The target was a DUF2478 domain-containing protein from Thermoplasmata.

Target sequence: MDGCDCRHMKVIITGGKNTGKSTFLYELCQNCQCSGVICLPVFENGVKIGSDAINLRNGKKKIFARVKNKANFEGIETNEYIISREGMKHAIEAIEEGIGENLLVIDEIGHIEMKNDGYYEVIKKAMQQENMIVVVRKSILNDFLKKFPEKYFILEMNGIA

Starting nanobody, numbered sequentially along the chain: QVQLVESGGGSVQAGGSLRLSCAASGSIFGFNEMGWYRQAPGKQRELVAAIYPGGRTNYADFVKGRFTISRDNAKNTVYLQMNSLKPEDTAVYYCKAVDEVLDDGGRTYDYWGQGTQVTVSS

Here is the predicted structure of the unmutated complex.
Amino acid sequence: MDGCDCRHMKVIITGGKNTGKSTFLYELCQNCQCSGVICLPVFENGVKIGSDAINLRNGKKKIFARVKNKANFEGIETNEYIISREGMKHAIEAIEEGIGENLLVIDEIGHIEMKNDGYYEVIKKAMQQENMIVVVRKSILNDFLKKFPEKYFILEMNGIA
Amino acid sequence: QVQLVESGGGSVQAGGSLRLSCAASGSIFGFNEMGWYRQAPGKQRELVAAIYPGGRTNYADFVKGRFTISRDNAKNTVYLQMNSLKPEDTAVYYCKAVDEVLDDGGRTYDYWGQGTQVTVSS
Repeated sequence: MDGCDCRHMKVIITGGKNTGKSTFLYELCQNCQCSGVICLPVFENGVKIGSDAINLRNGKKKIFARVKNKANFEGIETNEYIISREGMKHAIEAIEEGIGENLLVIDEIGHIEMKNDGYYEVIKKAMQQENMIVVVRKSILNDFLKKFPEKYFILEMNGIA
Repeated sequence: QVQLVESGGGSVQAGGSLRLSCAASGSIFGFNEMGWYRQAPGKQRELVAAIYPGGRTNYADFVKGRFTISRDNAKNTVYLQMNSLKPEDTAVYYCKAVDEVLDDGGRTYDYWGQGTQVTVSS
């Protein structure tokens, strides 16, 4: 019945970009009920142009990020993308709705959160529960551990041959 | 482009069981709401069961524990296990996928299979 016992465990998923994270999270969420947000890559002609944020409870999705020449919305500029303010709001709401649920998924934590923006405030709130999965960009993992010095099980995804 | 193909329908005696399958093609498949609907002759199409990206399920009241919706990640397939079948369950069963996008004023795209007949004899 329940093949996943995620109680009392905080899990970090990290690794190179687009290296099987979505497949792993899909499998996990179908074996135990999840809440929170998944960000899935969006492609145009085989080239990644951004991501969409999907609320795991209800399946509703919204543009999270696009490359600068495809972003027709207001947002937070990063090196490669504009992150939609409305997409960020959608993602934060999905996370907040999921606090206190069986398994909370927070995808993805990056440089913005290390500057105390984006998901930062909702992560602080969520850290009071034990059963969660946070997806953290490898490049900021050490910074994340400093900001949130909890006990984690760390899963590094290196791509699937 | 999402395509849905149902299978597993057929004829069964009351009290029997059937397992319906819905094989789907397309991207991001496990992160869409999926469901089963049915339509008996002369009646409106009605929800039977739904499953959401996070694994939560929703069942119509008439199911009352007799049916179970599930997904198989490796096969991109949604199932409906139907137990304790009654003649009232006779209908064409349709698989549905929902793509609800909030951008551009909000849009919901419903994708339907062609249906599979379930017939339950007394």

All structures and binding effects described here were computed by a prediction model, and none was measured at the bench.

The first design, G30R+R56S+D99L, gave a large predicted loss, and no reliable complex was found. In the starting binder, R56 of CDR2 had rested against target Q33, hydrogen-bonded to the C34 backbone and formed a salt bridge with E101. D99 of CDR3 had paired with target K61, while G30 of CDR1 only grazed target Y26. Serine is too short and leucine uncharged, so giving up these ion pairs was a plausible cause. The starting sequence remained the incumbent.

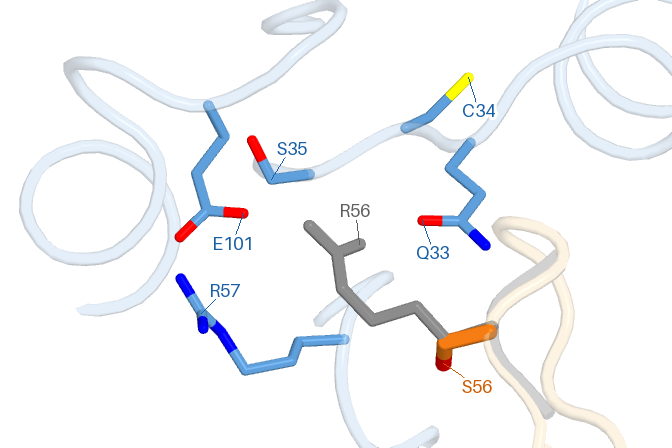
R56S overlaid on the earlier pose near target Q33, C34, R57 and E101, with the old side chain gray, the new one orange and target residues blue. Each close-up shows one of several predicted models, with close polar atoms joined by dashes; the text counts only contacts that most of the models share.

I28L+Y52F+L102Y also underperformed badly in silico, leaving the binding mode unresolved. Binder I28 had made no consistent contact, and Y52 had leaned on target N58. Binder L102 had lain against target K60 and K62, with its backbone hydrogen-bonded to that of K61. A tyrosine ring may have crowded this backbone pairing, although the old contacts did not clearly explain so large a drop.

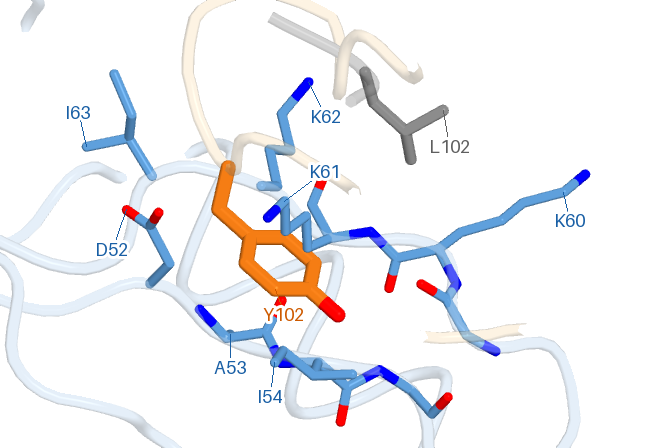
L102Y overlaid on the earlier pose beside target K60, K61 and K62.

With P53G+G54Q+E100D, predicted affinity decreased sharply and the model could not place the binder with confidence. In CDR2, P53 had sat against target L56 and G59, and G54 had made backbone hydrogen bonds with target C34 and L56. Replacing proline loosens a loop, and replacing glycine adds bulk and restricts backbone angles, so either could have disturbed this close approach. Binder E100, shortened here, had touched target K60 and paired with the K61 backbone.

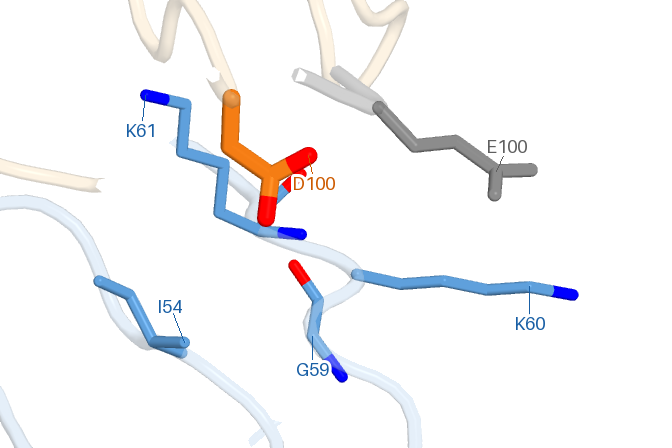
E100D overlaid on the earlier pose near target G59, K60 and K61.

Y52E+G54L produced another steep predicted loss, with no dependable pose. Glutamate replaced the binder ring that had touched target N58, and leucine put a branched side chain where G54 had met the target backbone directly. As in the previous design, lack of room at binder position 54 was a reasonable suspect.

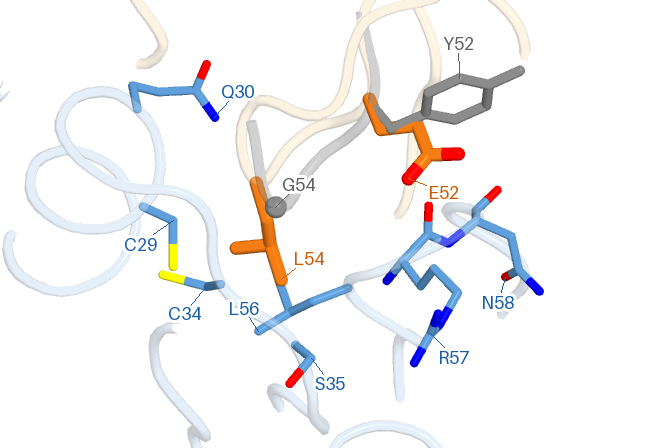
G54L and Y52E overlaid on the earlier pose near target C34, L56, R57 and N58.

G30R+Y52S+V101D fell far below the incumbent in silico and yielded no trustworthy complex. Binder V101 had rested against target K61. An aspartate might seem a good partner for lysine, but it offers little nonpolar surface, and binder D99 already supplied a countercharge. The design also shrank the binder side chain beside target N58 and again put arginine near target Y26, so the cause could not be isolated.

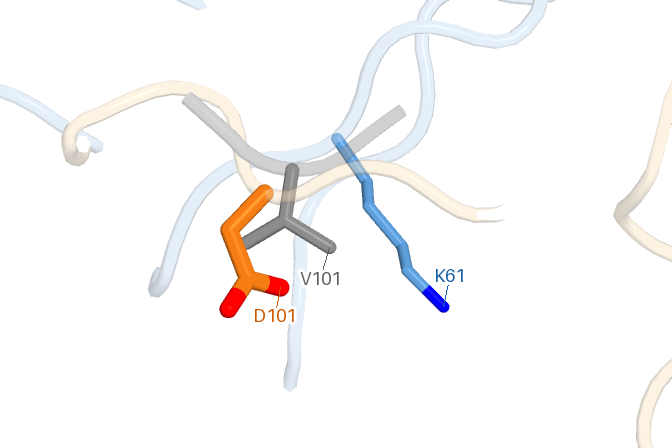
V101D overlaid on the earlier pose next to target K61.

For R56G+D99L+D103P, the predicted loss was again large and the pose uncertain. The mutations removed the binder side chains that had formed salt bridges with target E101 and K61. Binder D103 had touched target K62 and I63 and hydrogen-bonded to the I63 backbone. Proline lacks both a polar side chain and a backbone NH, making it an unlikely substitute there.

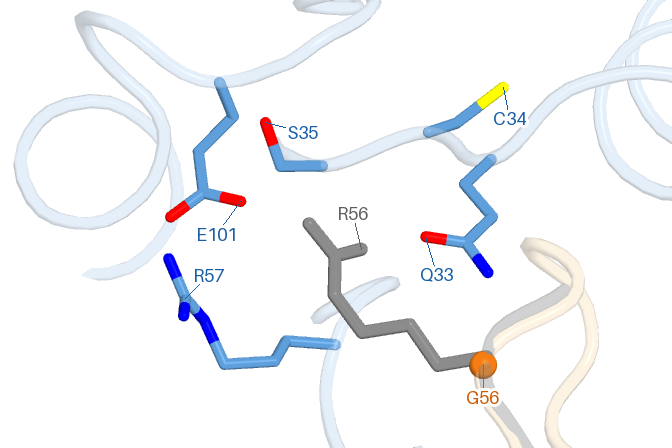
R56G overlaid on the earlier pose near target Q33, C34, R57 and E101.

F31L+D103E lowered predicted affinity severely, and no convincing pose emerged. Binder F31 had covered a hydrophobic patch formed by target Y26, I38, L40, I54 and L56, which the smaller leucine may have filled less well. Glutamate kept the charge at binder position 103, but its extra methylene could have misaligned the hydrogen bond to target I63.

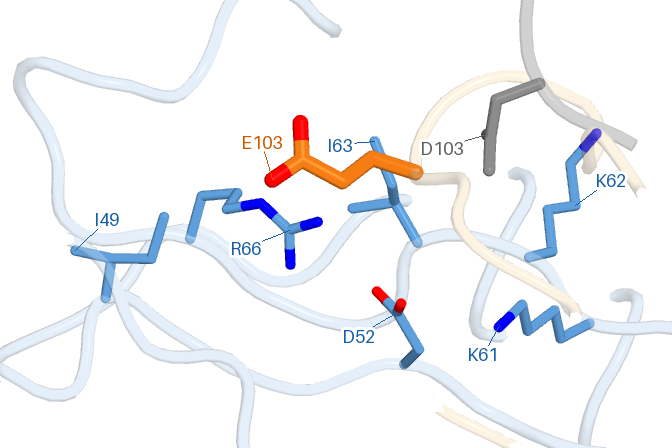
D103E overlaid on the earlier pose near target K61, K62 and I63.

I28W+F31L+G54D underperformed by a wide margin in silico, also without a settled complex. Tryptophan went to a binder position with no regular target contact. The other mutations again removed the ring from the target's hydrophobic patch and added a side chain at the tight CDR2 backbone contact, making them the likelier culprits.

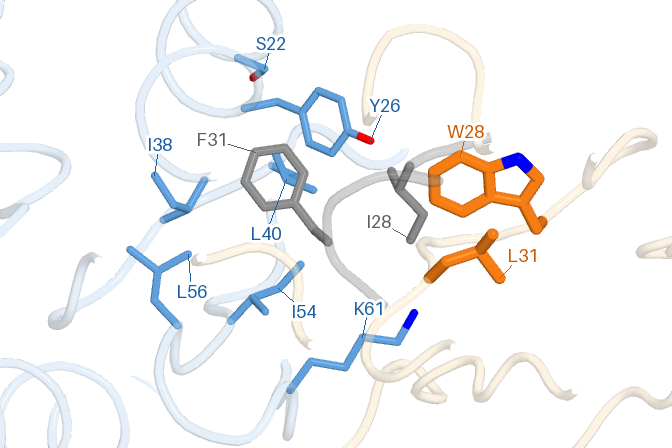
F31L and I28W overlaid on the earlier pose near target Y26, I38, L40, I54 and L56.

R56S+V101E brought a heavy predicted loss, with the binder's placement undetermined. Serine again gave up the reach of binder R56 toward target Q33 and E101, while glutamate replaced the valine against target K61. Neither acid tried at binder position 101 had appeared in an improved design, despite the neighboring target lysines.

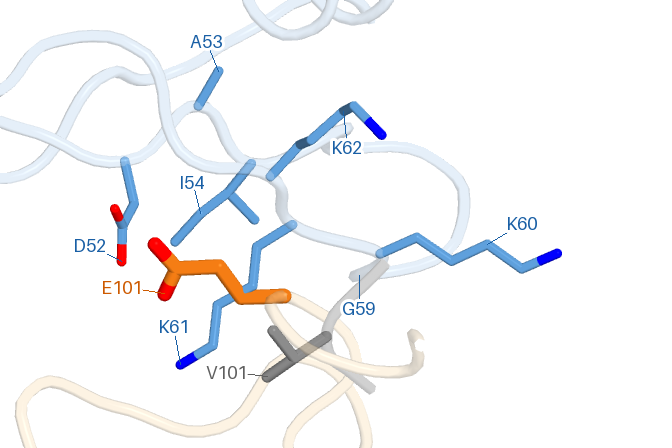
V101E overlaid on the earlier pose beside target K60, K61 and K62.

G30I+Y52K+R56W outperformed the starting sequence in silico and became the incumbent. Where glycine had only brushed target Y26, binder I30 packed against it and hydrogen-bonded to it through its own backbone, although binder N73 lost a hydrogen bond to that tyrosine. Binder K52 kept the contact with target N58 and extended to R57.

Binder W56 lay across target Q33, C34, R57 and E101 and preserved the hydrogen bond to the C34 backbone. The salt bridge was gone, but so was the arginine's like charge beside target R57. This suggested that position 56 needed a large side chain able to donate a hydrogen bond more than it needed a charge, consistent with the serine and glycine results. No single mutation could be credited with the gain.

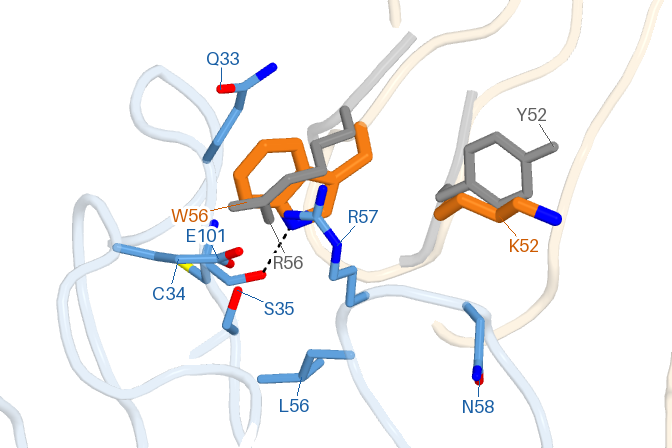
R56W and Y52K among target Q33, C34, R57, N58 and E101.

Against the new incumbent, K52D+E100D showed a large predicted loss and no credible pose. Binder K52 had stretched along target R57 and N58. Aspartate would complement the arginine's charge, but perhaps lacked the length to keep that packing. E100D again shortened the binder side chain lying against target K60.

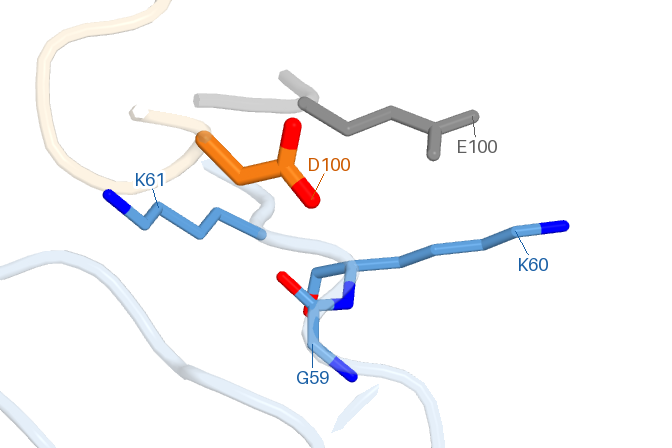
E100D overlaid on the earlier pose alongside target G59, K60 and K61.

Predicted affinity dropped steeply with I30Y+G55D+D103E, and the complex could not be modelled reliably. Tyrosine may have been too bulky for the spot binder I30 occupied against target Y26. Binder G55 had scarcely reached target Q33, but it belonged to the close-fitting CDR2 turn. In the incumbent, D103 also formed a salt bridge with target K62, and lengthening it could have upset both this and its bond to I63.

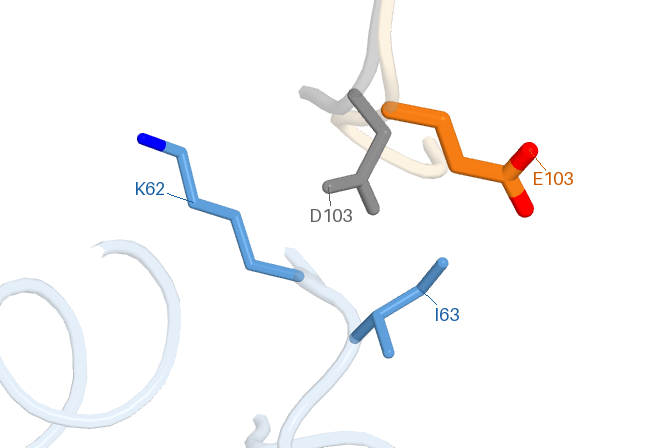
D103E beside target K62 and I63.

K52L+D103N underperformed in silico, though less drastically. Binder L52 still touched target N58 but no longer R57. Binder N103 kept the contacts with target K62 and I63, including the hydrogen bond, and reached E86, but the neutral amide could not form the K62 salt bridge. Elsewhere, binder W56 left target E101, and binder N73 exchanged its hydrogen bond to the Y26 backbone for one to E27. New contacts of binder R71 with target Q30 and binder V101 with target I63 apparently did not compensate.

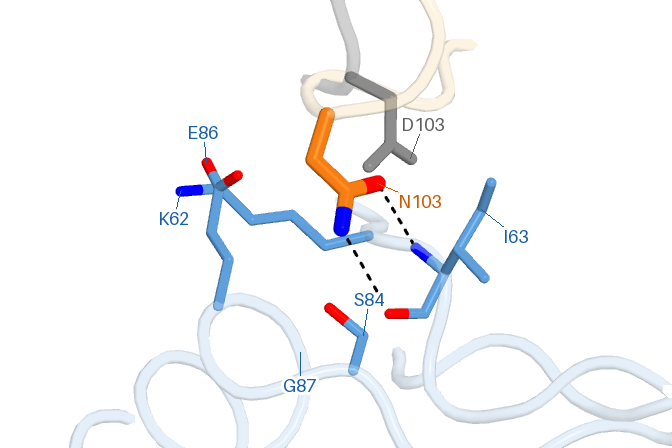
D103N with target K62, I63 and E86.

I30W+G54M resulted in a major predicted loss, with no well-defined pose. Tryptophan replaced the compact binder isoleucine against target Y26, and methionine replaced the glycine bonded to the backbone of target C34 and L56. Crowding was plausible at both sites, and every replacement of binder G54 had now accompanied a large drop.

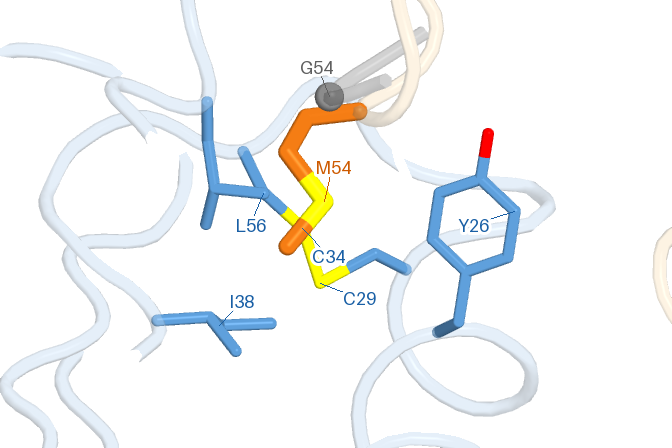
G54M overlaid on the earlier pose near target C29, C34 and L56.

N32F+E100D decreased predicted affinity greatly. Binder N32 had hydrogen-bonded to target K61, whereas F32 found no lasting contact. Binder D100 retained its contact with target K60 and its backbone bond to K61, and even gained a salt bridge with K60, while binder K52 slipped off target R57. The new ion pair was evidently not enough. Losing the asparagine's hydrogen bond may have mattered, but the other designs containing E100D had also fared poorly.

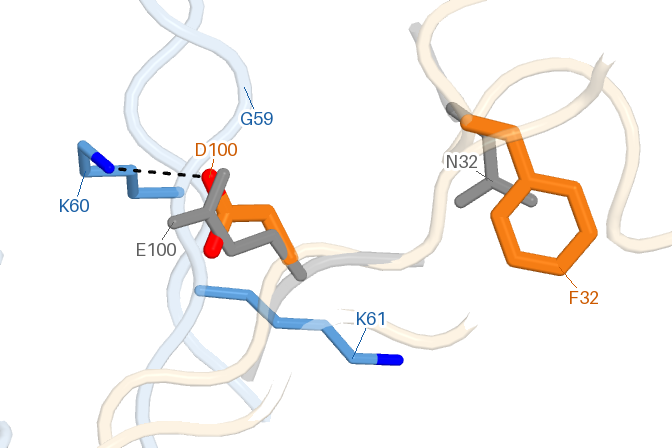
E100D and N32F near target G59, K60 and K61.

F29W+I30V gave a predicted gain and replaced the incumbent. Binder F29 had made no sustained contact, but the larger W29 reached target T23. Binder V30 stayed against target Y26 and also touched L40, and its backbone hydrogen bond moved from Y26 to K61. Binder N32 gained packing against target G59 and K61 and a hydrogen bond to the G59 backbone. Meanwhile, binder F31 withdrew from target Y26 and L40, and binder R71 lost its hydrogen bond to Y26. CDR1 thus seemed to have reseated itself, with valine taking over part of the hydrophobic patch, though the two mutations were never tested separately.

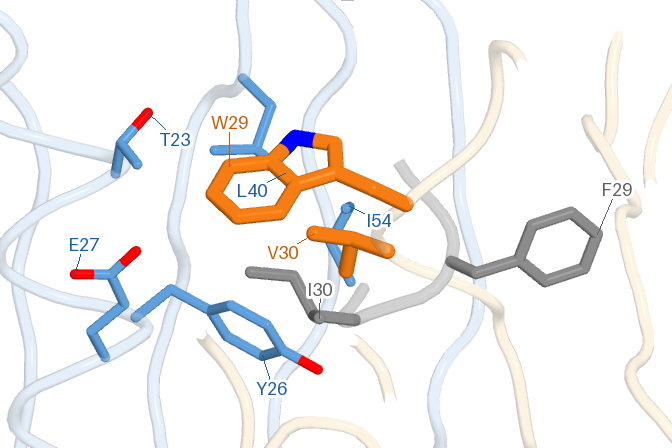
I30V and F29W near target T23, Y26 and L40, with the old binder overlaid on the new pose.

This design was the best overall. It carried F29W+G30V+Y52K+R56W relative to the start, far outperformed that sequence in silico, and had a confidently predicted interface.

Final sequence: QVQLVESGGGSVQAGGSLRLSCAASGSIWVFNEMGWYRQAPGKQRELVAAIKPGGWTNYADFVKGRFTISRDNAKNTVYLQMNSLKPEDTAVYYCKAVDEVLDDGGRTYDYWGQGTQVTVSS

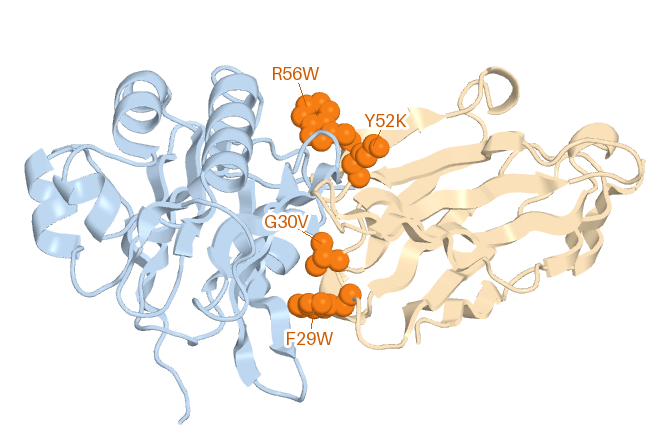
The whole final complex, with the target pale blue, the binder pale orange and side chains that differ from the start as orange spheres.

Because mutations always came in groups, the preferences at individual positions remained inferences. In CDR1, the predictions favored tryptophan at 29 against target T23, a compact branched hydrophobe at 30 against target Y26 and L40, and asparagine at 32 beside target G59 and K61. In CDR2, they favored a long lysine at 52 along target R57 and N58, proline and glycine at 53 and 54 for close backbone approach, and tryptophan at 56 over target Q33, C34, R57 and E101. Framework R71, N73 and A74, never mutated, met the target helix spanning Y26 to Q30.

CDR3 did best unchanged along the target's K60 to I63 strand, with aspartates at binder positions 99 and 103, glutamate at 100, and aliphatic residues at 101 and 102. The predictions disfavored arginine or aromatics at binder position 30, leucine at 31, the larger residues tried at 54, small residues at 56, and acids at 52 or 101. Overall, they favored added packing with backbone hydrogen bonds preserved over extra negative charge near the target's basic residues.